Varying an antibody against a bacterial copper-binding protein

The target is a copper-binding protein from Pseudomonadota: MTFLARTLLAAWLAVSFAASSHAQATQTSASADEAMSSGEVRKIDRSAGKLTIKHGPLRNLGMGGMTMAFRVQDPAMLDAVQVGDRIRFVAEQPNGQLTVTRIEKQN

The starting antibody Fv, numbered sequentially along each heavy (HC) and light (LC) chain: VH: QVQLQQSGAELMNPGASVKISCKSTGYSITDADIEWVKQRPGHGLEWMGEINPEVNKANHNEKFKGKAIFTADASSNTAYMELSSLTSEDSAVYYCARTVNTPTEFDNYWGQGTLVTVSA VL: DVLMTQTPLSLPVSLGDQASISCRSSQTLEYKNGPINLEWYLQKPGQSPKLLIYKASNRYSGVPDRVSGSGSGTDFTLKISRVEAEDLGVYYCFQRSFLLSTFGGGTKLEIK

Computed backbone of the complex, before any changes:
């Protein structure tokens, strides 16, 4: 994942954005990987469908590091992590609410 | 109200290890991370890293990986830092601190510091 | 790591003067939609550091209004409008915008 991510980004970007409706979005793969943020799971609220994450910068959302609660896009994400896990994730606001749309455990 | 009480000064031989404590009163130590800060005499502050006391997981400044070990014991409401293979470069005051940083709250408390002196 | 550079290293003043201390980060701390996670601390001899300013410009409880923080991007300033004896000591800026945090090198505010 770590070293191959740069190589995959370049290849995928070239295919996805062949000069199309650029509109600030240059290449989906590179943008998606640059939207990945780092954090640590602080709380899991299964009844509310939320994760509390102590995170670094959320560059795609223009936010600095802090501890915040996020909804999860897929409830299965709550089962993929434990309190204390270090994670890489994407947060978005598809409906105006902070939502984790991708999550993966770091080793 | 909230206090972080650190253990007393230590005079140590080169090559030894030392473990210093940071006891929380007024708040459960598991409610926030505990940070550790080094200050050599006549020098500035260096952030060493932090521990999540609930799960005993640490984040280190790279400089202090392999030098410092952070642990916590929720039952005694105490965080610990152990320094190994002591040299004169480890002679410093070491602080623990507690910081809460959320969208709605910012709080910050420091221990009084623990002087570690490593004999030459 | 994010490098935090303070200037000057020493700032001699007379009581009643305005003091201005600069802190520059090697990476932007400013984000479009959130606070700037920059703090200022004062350390007096023999004491632990004490928080003065958090999130670049917010005064912590008990800090007099003659002390203020400002700045954007990579450049931040702490100002004291009229220096009093209780303001003397070493000032540190500190960033916590990333998972690894960093102090500046310190600025000693002292009497001429």
């Amino acid at each position: 994942m770590t070293f191959l991510a740069r190589t995959l980004l370049a290849a995928w970007l070239a295919v996805s954005f062949a000069a199309s409706s650029h509109a600030q979005a240059t290449q989906t793969s590179a943008s998606a990987d640059e939207a990945m943020s780092s954090g640590e799971v602080r709380k899991i609220d299964r009844s509310a469908g939320k994760l509390t994450i102590k995170h670094g910068p959320l560059r795609n959302l223009g936010m600095g590091g802090m501890t915040m609660a996020f909804r999860v896009q897929d409830p299965a994400m709550l089962d993929a992590v434990q309190v204390g896990d270090r994670i890489r994730f994407v947060a978005e606001q598809p409906n105006g609410q902070l939502t984790v749309t991708r999550i993966e455990k770091q080793n | 109200q909230v206090q972080l009480q650190q253990s007393g000064a230590e005079l140590m031989n080169p090559g030894a290890s030392v473990k210093i404590s940071c006891k929380s009163t007024g708040y459960s130590i598991t409610d926030a991370d505990i940070e550790w800060v080094k200050q050599r005499p006549g020098h500035g502050l260096e952030w060493m890293g932090e521990i999540n006391p609930e799960v005993n997981k640490a984040n280190h400044n790279e400089k202090f990986k392999g030098k410092a070990i952070f642990t916590a014991d929720a039952s005694s409401n105490t965080a610990y830092m152990e320094l190994s293979s002591l040299t004169s470069e480890d002679s410093a005051v070491y602080y623990c601190a507690r910081t809460v940083n959320t969208p709605t709250e910012f709080d910050n408390y420091w221990g009084q510091g623990t002087l570690v002196t490593v004999s030459a | 790591d994010v490098l935090m550079t303070q200037t000057p290293l020493s700032l001699p003043v007379s009581l009643g003067d305005q003091a201005s201390i600069s802190c520059r980060s090697s990476q932007t701390l400013e984000y479009k939609n959130g606070p700037i996670n920059l703090e200022w601390y004062l350390q007096k001899p023999g004491q632990s550091p004490k928080l003065l300013i958090y999130k670049a410009s917010n005064r912590y409880s008990g800090v007099p209004d003659r002390v203020s923080g400002s700045g954007s991007g990579t450049d931040f300033t702490l100002k004291i409008s009229r220096v009093e004896a209780e303001d003397l000591g070493v000032y540190y800026c500190f960033q916590r915008s990333f998972l690894l945090s960093t102090f500046g090198g310190g600025t000693k505010l002292e009497i001429k």

All structures and binding effects here are computed predictions, not measurements.

Q: LC Asn33 hydrogen-bonds to the target's backbone at Leu61 and Gly62 and rests against Met63. What does leucine do in its place?

A: It is predicted to be strongly advantageous, and this variant becomes the reference. The Leu61 bond goes, but a backbone bond to target Gly64 appears. Leucine may suit the greasy Met63, though contacts also change elsewhere, blurring the cause.

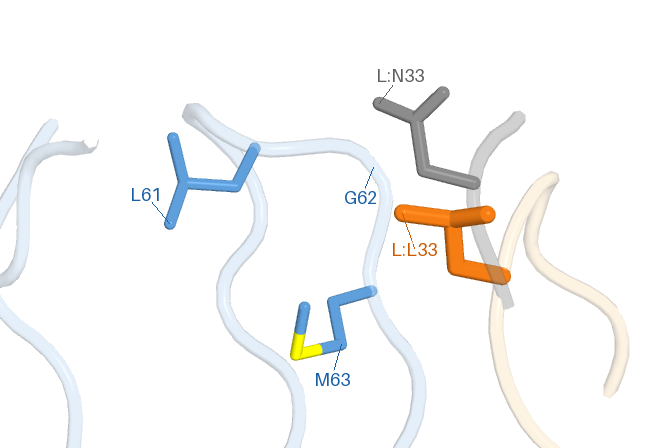
Leucine in place of LC Asn33 near target Leu61, Gly62 and Met63, with the old side chain gray, the new orange and the target blue. Only one of the repeated predictions is pictured each time, with dashes for its possible hydrogen bonds; the text goes by what most predictions agree on, which may be fewer bonds.

Q: HC Asp33 forms salt bridges with target Arg42 and Lys54 but sits near the like-charged Glu40. LC Phe98 touches target Pro57, and LC Leu99 covers Ser38, Gly39, Lys54 and His55. What about asparagine, leucine and serine in their respective places?

A: Together they are predicted to be advantageous, giving a new reference. The pose shifts: LC Ser99 lets go, and LC Leu98 settles against target Ser38, Lys54, His55 and Gly56. HC Asn33 hydrogen-bonds to Glu40 and Arg42, plausibly relieving repulsion, though no change is tested alone.

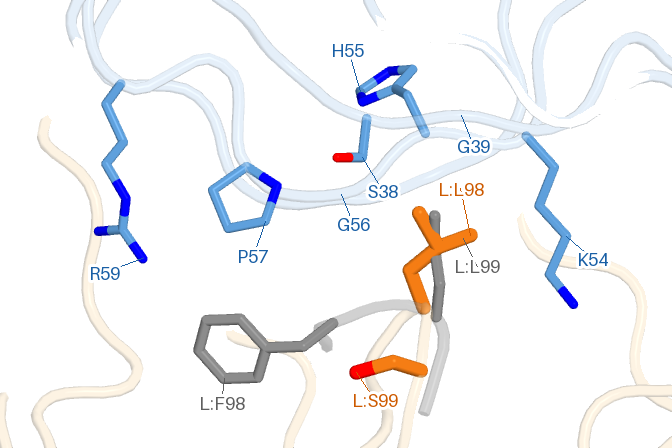
Leucine and serine in place of LC Phe98 and Leu99, near target Ser38 and Lys54 to Pro57.

Q: HC Glu54 grazes target Arg42 and Val83, HC Pro103 lies against Met66 and Met68, and LC Asn37 bonds to Gly65's backbone. What if they become aspartate, tyrosine and arginine, respectively?

A: The prediction is severely damaging, with no reliable placement of the antibody. Tyrosine and arginine may crowd these sites.

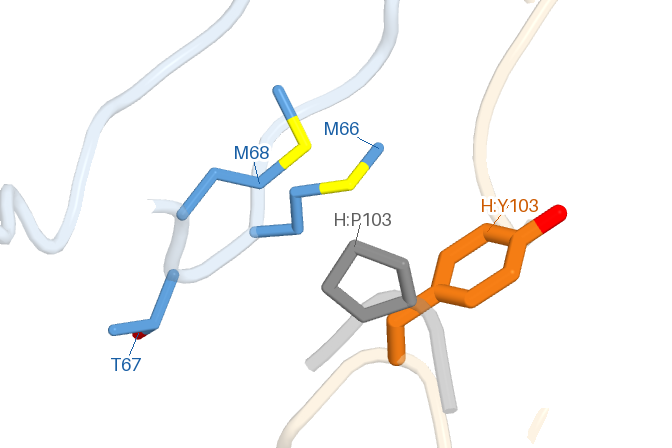
Tyrosine in place of HC Pro103, near target Met66, Thr67 and Met68.

Q: HC Asn52 hydrogen-bonds to target Glu40. How does histidine fare in its place?

A: It is predicted to be tolerated, and the reference stays. Histidine leans on target Glu40 and Arg42, perhaps offsetting the lost bond.

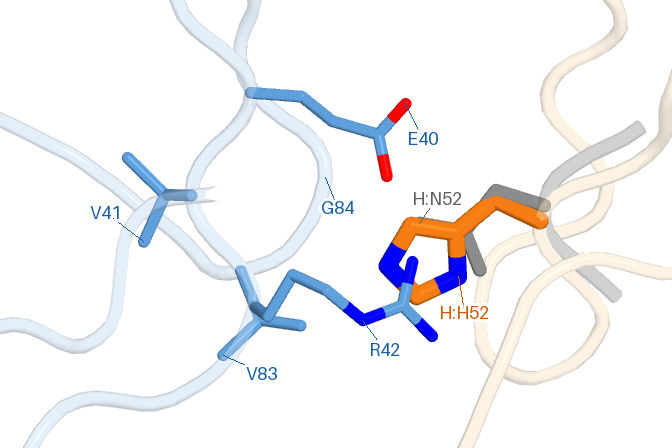
Histidine in place of HC Asn52, near target Glu40 and Arg42.

Q: What about arginine in place of HC Glu50, which pairs with target Lys54, and asparagine in place of HC Pro103, beside Met66 and Met68?

A: This pair is predicted to be very damaging, leaving the pose uncertain. Arginine would likely repel the lysine, and polar asparagine may suit methionines poorly.

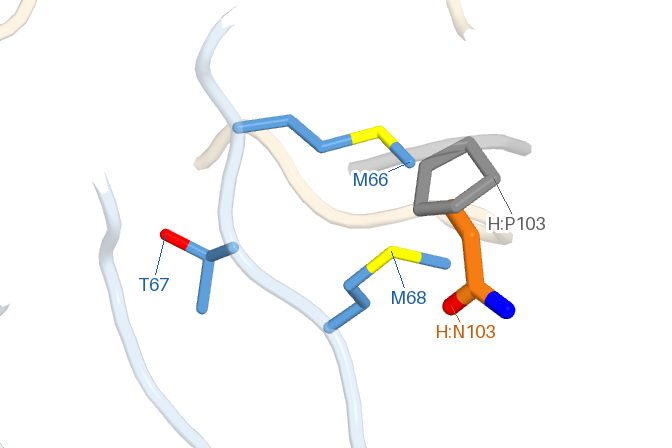
Asparagine in place of HC Pro103, near target Met66 and Met68.

Q: HC Ala32 brushes target Arg42, HC Asn52 bonds to Glu40, and HC Asn59 skims Arg86. What happens with leucine, glutamine and tyrosine, respectively?

A: Heavy damage is predicted. Yet glutamine bonds to the target's backbone at Val41 and Gly84, and tyrosine reaches Glu40, Gly84 and Arg86. HC Glu50 now lies near target Glu40, so repulsion may contribute.

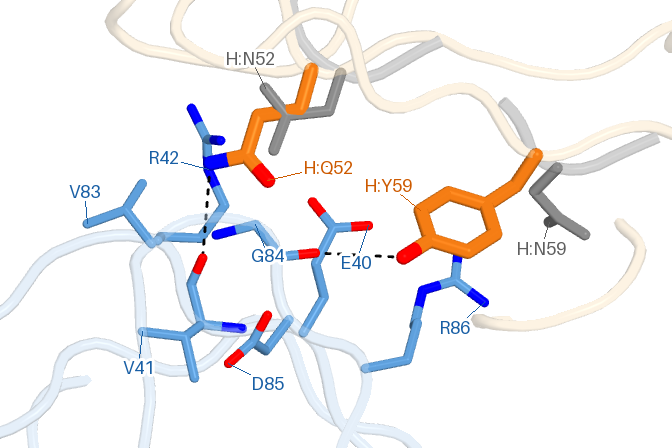
Glutamine and tyrosine in place of HC Asn52 and Asn59, near target Glu40, Gly84 and Arg86.

Q: And glutamine alone in place of HC Asn52, the partner of target Glu40?

A: That is predicted to be tolerated, without displacing the reference. Glutamine touches target Glu40 and Arg42 and bonds to Val41's backbone. The previous damage therefore probably needs at least one of the other changes.

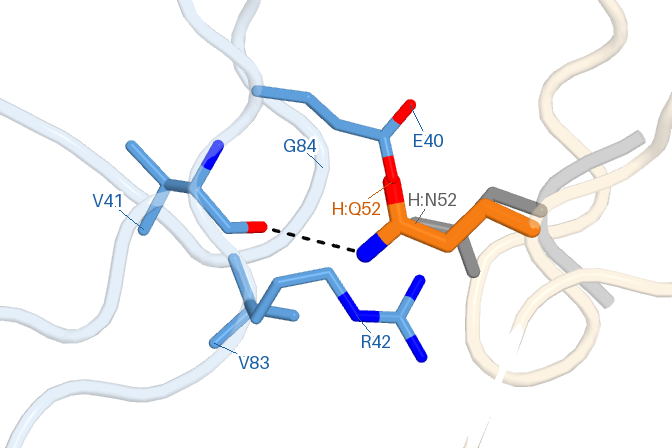
Glutamine in place of HC Asn52, near target Glu40, Val41 and Arg42.

Q: HC Thr30 bonds through its backbone to target Arg42, while LC Leu33 meets Gly62 and Met63. What about proline in place of Thr30 and asparagine in place of Leu33?

A: The combination is predicted to be advantageous and becomes the reference. Proline makes no lasting contact, but neighboring HC Asp31 gains a salt bridge to target Arg42, and LC Asn33 regains its Leu61 bond. Proline may help position the aspartate. Since leucine won earlier, the preference at LC 33 may depend on context.

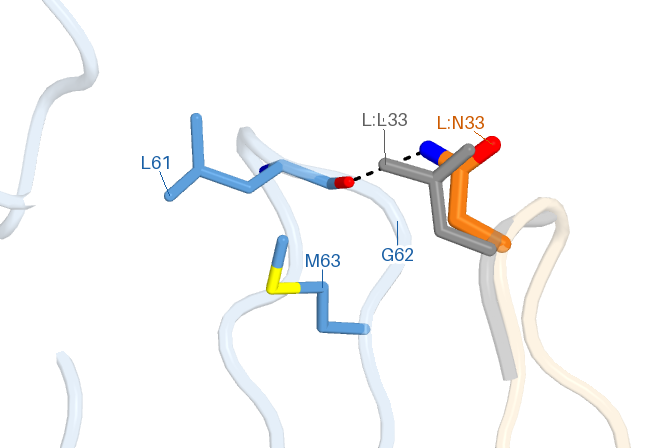
Asparagine in place of LC Leu33, near target Leu61, Gly62 and Met63.

Q: HC Asn101 contacts target Met66 and Thr67, LC Asn33 bonds to Leu61 and Gly62, and LC Gly34 bonds to Gly64. What if they become isoleucine, glutamine and threonine, respectively?

A: These changes are predicted to be highly damaging. Isoleucine keeps the old contacts, but both LC positions lose their bonds, and threonine meets target Arg59 instead. The LC loop may need glycine's flexibility to follow the target's backbone.

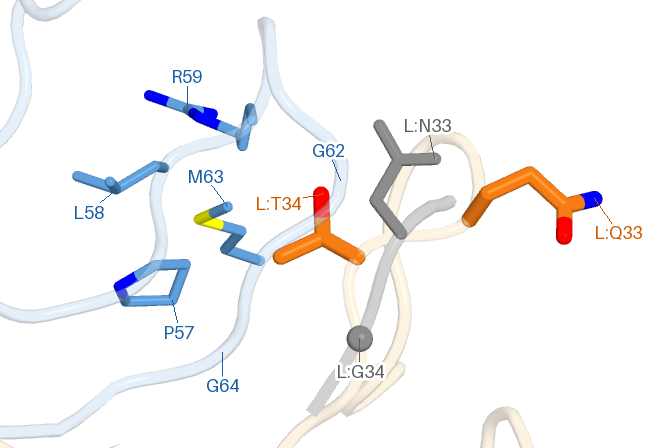
Glutamine and threonine in place of LC Asn33 and Gly34, near target Arg59, Gly62 and Gly64, with the old binder laid onto the new pose.

Q: HC Asn33 hydrogen-bonds to target Glu40 and Arg42. What does lysine do in its place?

A: Severe damage is predicted, and no dependable pose emerges. A long, positive side chain probably fits badly near target Arg42 and Lys54.

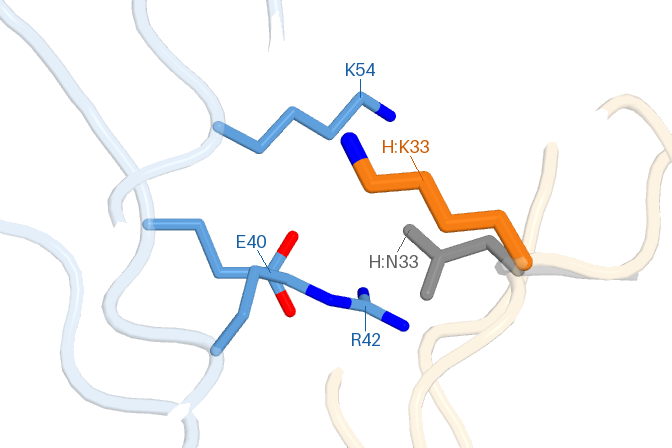
Lysine in place of HC Asn33, laid onto the earlier pose near target Glu40, Arg42 and Lys54.

Q: HC Asn59 skims target Arg86, LC Tyr31 lies against Pro57, Met63 and Gly64, and LC Leu98 covers Ser38 and Lys54 to Gly56. How do isoleucine, phenylalanine and serine fare in their respective places?

A: The set is predicted to be damaging. Isoleucine rests on target Arg86 and phenylalanine keeps tyrosine's contacts, but serine hardly reaches its patch. Losing leucine's bulk is a plausible cause.

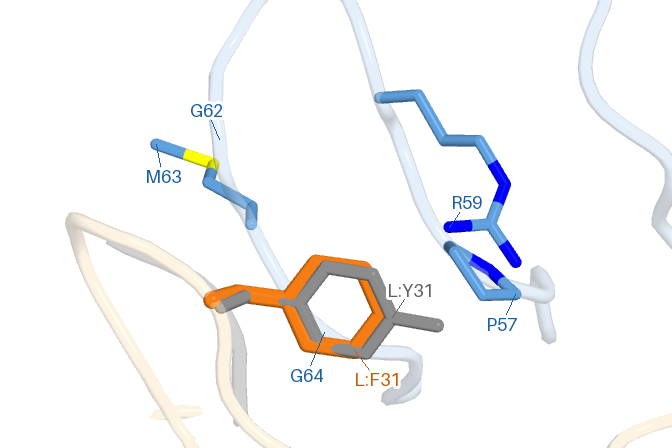
Phenylalanine in place of LC Tyr31, near target Pro57, Met63 and Gly64.

Q: LC Tyr31 covers target Pro57, Met63 and Gly64, while LC Lys32 and Asn37 bond to the backbone of Gly62 and Gly65. What about glutamate, serine and glutamate, respectively?

A: They are predicted to be badly damaging. The pose shifts, and although LC Glu31 pairs with target Arg59 and LC Glu37 keeps the Gly65 bond, the bonds to Leu61, Gly62 and Gly64 vanish. A salt bridge apparently cannot replace that close fit.

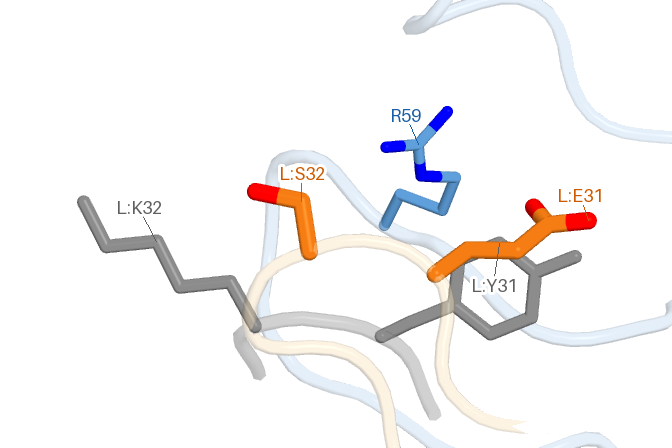
Glutamate and serine in place of LC Tyr31 and Lys32, near target Arg59, with the old binder laid onto the new pose.

Q: HC Asn33 bonds to target Glu40 and Arg42, HC Asn101 meets Met66 and Thr67, and LC Leu98 covers the patch around His55. What if they become histidine, serine and asparagine, respectively?

A: The predicted result is very damaging. Histidine keeps only Glu40, serine disengages, and LC Asn98 bonds to target Ser38 but loses Lys54. Any of these losses could matter.

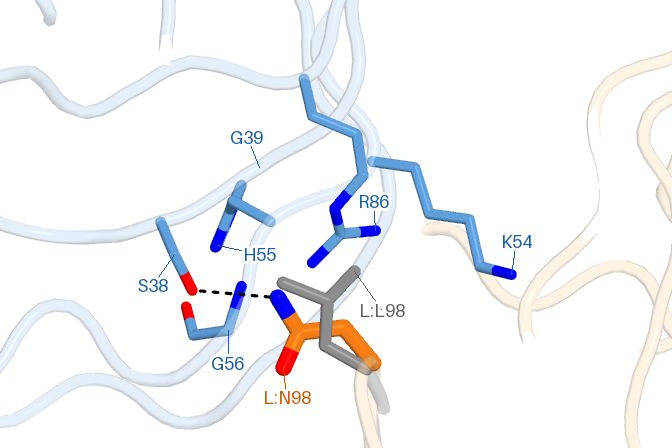
Asparagine in place of LC Leu98, near target Ser38, Lys54, His55 and Gly56.

Q: What about proline in place of HC Asn59, near target Arg86, phenylalanine in place of LC Tyr31, against Pro57, Met63 and Gly64, and tyrosine in place of LC Gly34, bonded to Gly64?

A: This variant is predicted to be strongly damaging. In a different pose, proline loses touch, phenylalanine retains only Met63, and tyrosine reaches target His55, Met63, Met66 and Met68. Its bulk may force the rearrangement.

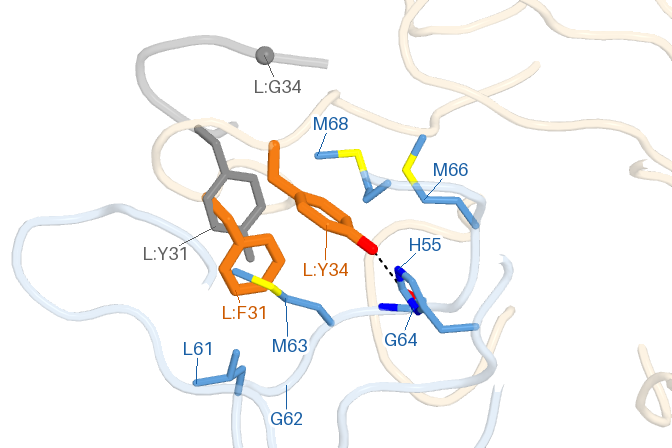
Phenylalanine and tyrosine in place of LC Tyr31 and Gly34, near target His55, Met63 and Met66, with the old binder laid onto the new pose.

Q: How does leucine alone fare in place of LC Tyr31, which covers target Pro57, Met63 and Gly64?

A: It is predicted to be highly damaging. Leucine still touches Pro57 and Met63, but LC Lys32 and Gly34 lose their backbone bonds to target Gly62 and Gly64. The flat ring probably helps keep these loops aligned.

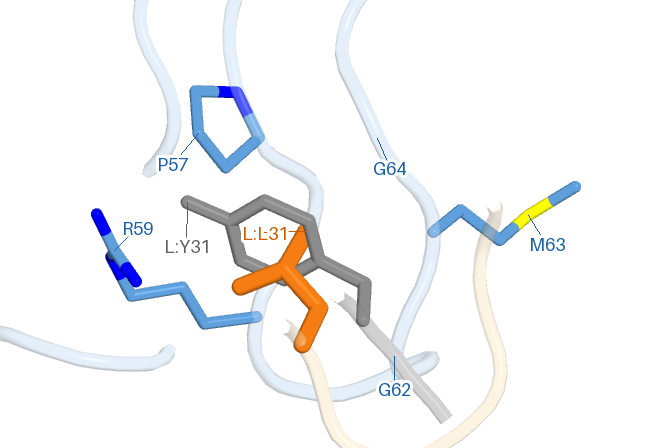
Leucine in place of LC Tyr31, near target Pro57, Gly62, Met63 and Gly64.

Q: HC Asn33 bonds to target Glu40 and Arg42, HC Thr99 has no stable contact, and LC Tyr31 covers Pro57, Met63 and Gly64. What about aspartate, tryptophan and arginine, respectively?

A: Major damage is predicted. Aspartate restores salt bridges to target Arg42 and Lys54, and tryptophan finds no partner. Arginine sits beside target Arg59, and the LC bonds to Leu61 and Gly62 disappear, possibly through repulsion and loss of the ring.

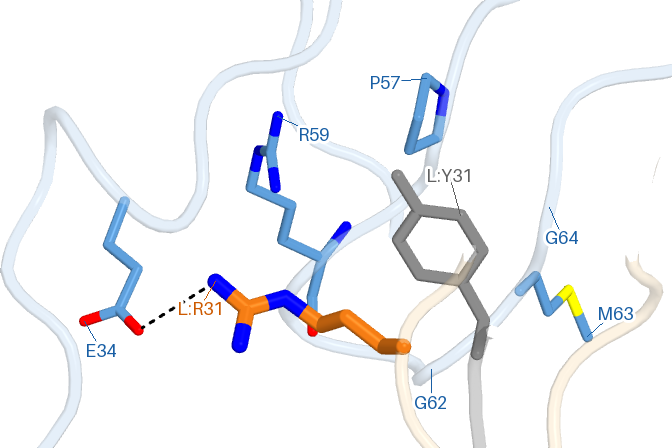
Arginine in place of LC Tyr31, near target Pro57, Arg59 and Gly62.

Q: What about alanine in place of HC Glu50, the partner of target Lys54, and arginine in place of HC Pro103, against Met66 and Met68?

A: Together they are predicted to be severely damaging, and the pose is unresolved. Alanine cannot form the salt bridge, and arginine likely suits the methionines poorly.

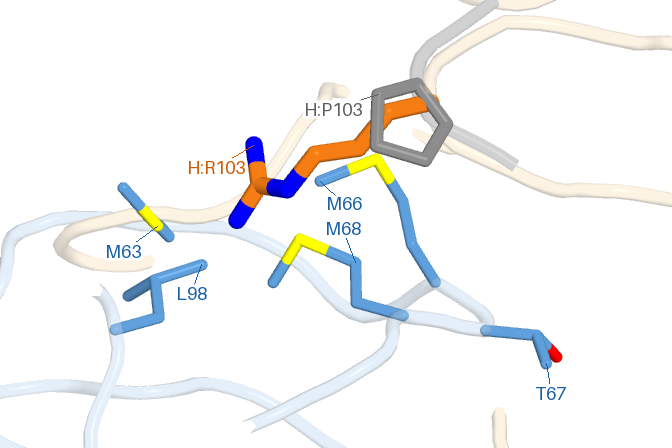
Arginine in place of HC Pro103, laid onto the earlier pose near target Met66 and Met68.

The best design overall, predicted to be far better than the start, carries proline in place of HC Thr30, asparagine in place of HC Asp33, leucine in place of LC Phe98 and serine in place of LC Leu99: VH: QVQLQQSGAELMNPGASVKISCKSTGYSIPDANIEWVKQRPGHGLEWMGEINPEVNKANHNEKFKGKAIFTADASSNTAYMELSSLTSEDSAVYYCARTVNTPTEFDNYWGQGTLVTVSA VL: DVLMTQTPLSLPVSLGDQASISCRSSQTLEYKNGPINLEWYLQKPGQSPKLLIYKASNRYSGVPDRVSGSGSGTDFTLKISRVEAEDLGVYYCFQRSLSLSTFGGGTKLEIK

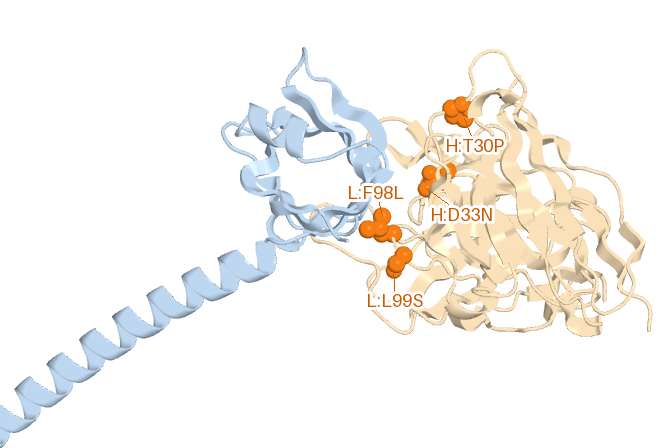
The final complex, with the target pale blue, the binder pale orange and side chains differing from the start as orange spheres.

The predictions favor an LC loop that follows the target's backbone from Leu61 to Gly65, with an aromatic ring at LC 31, glycine at LC 34 and asparagine at LC 37. They also favor leucine at LC 98 against the patch around target His55, and HC Asn101 and Pro103 along target Met66 to Met68. On the charged face, they favor neutral HC Asn33 between target Glu40 and Arg42, with acidic HC Asp31 and Glu50 meeting Arg42 and Lys54. HC 52 accepts asparagine, histidine or glutamine.

The clearest things to avoid are lysine at HC 33 and loss of the ring at LC 31. Replacing HC Glu50, HC Pro103 or LC Gly34, or putting a small polar residue at LC 98, also looks unfavorable, though these changes appear only in combinations.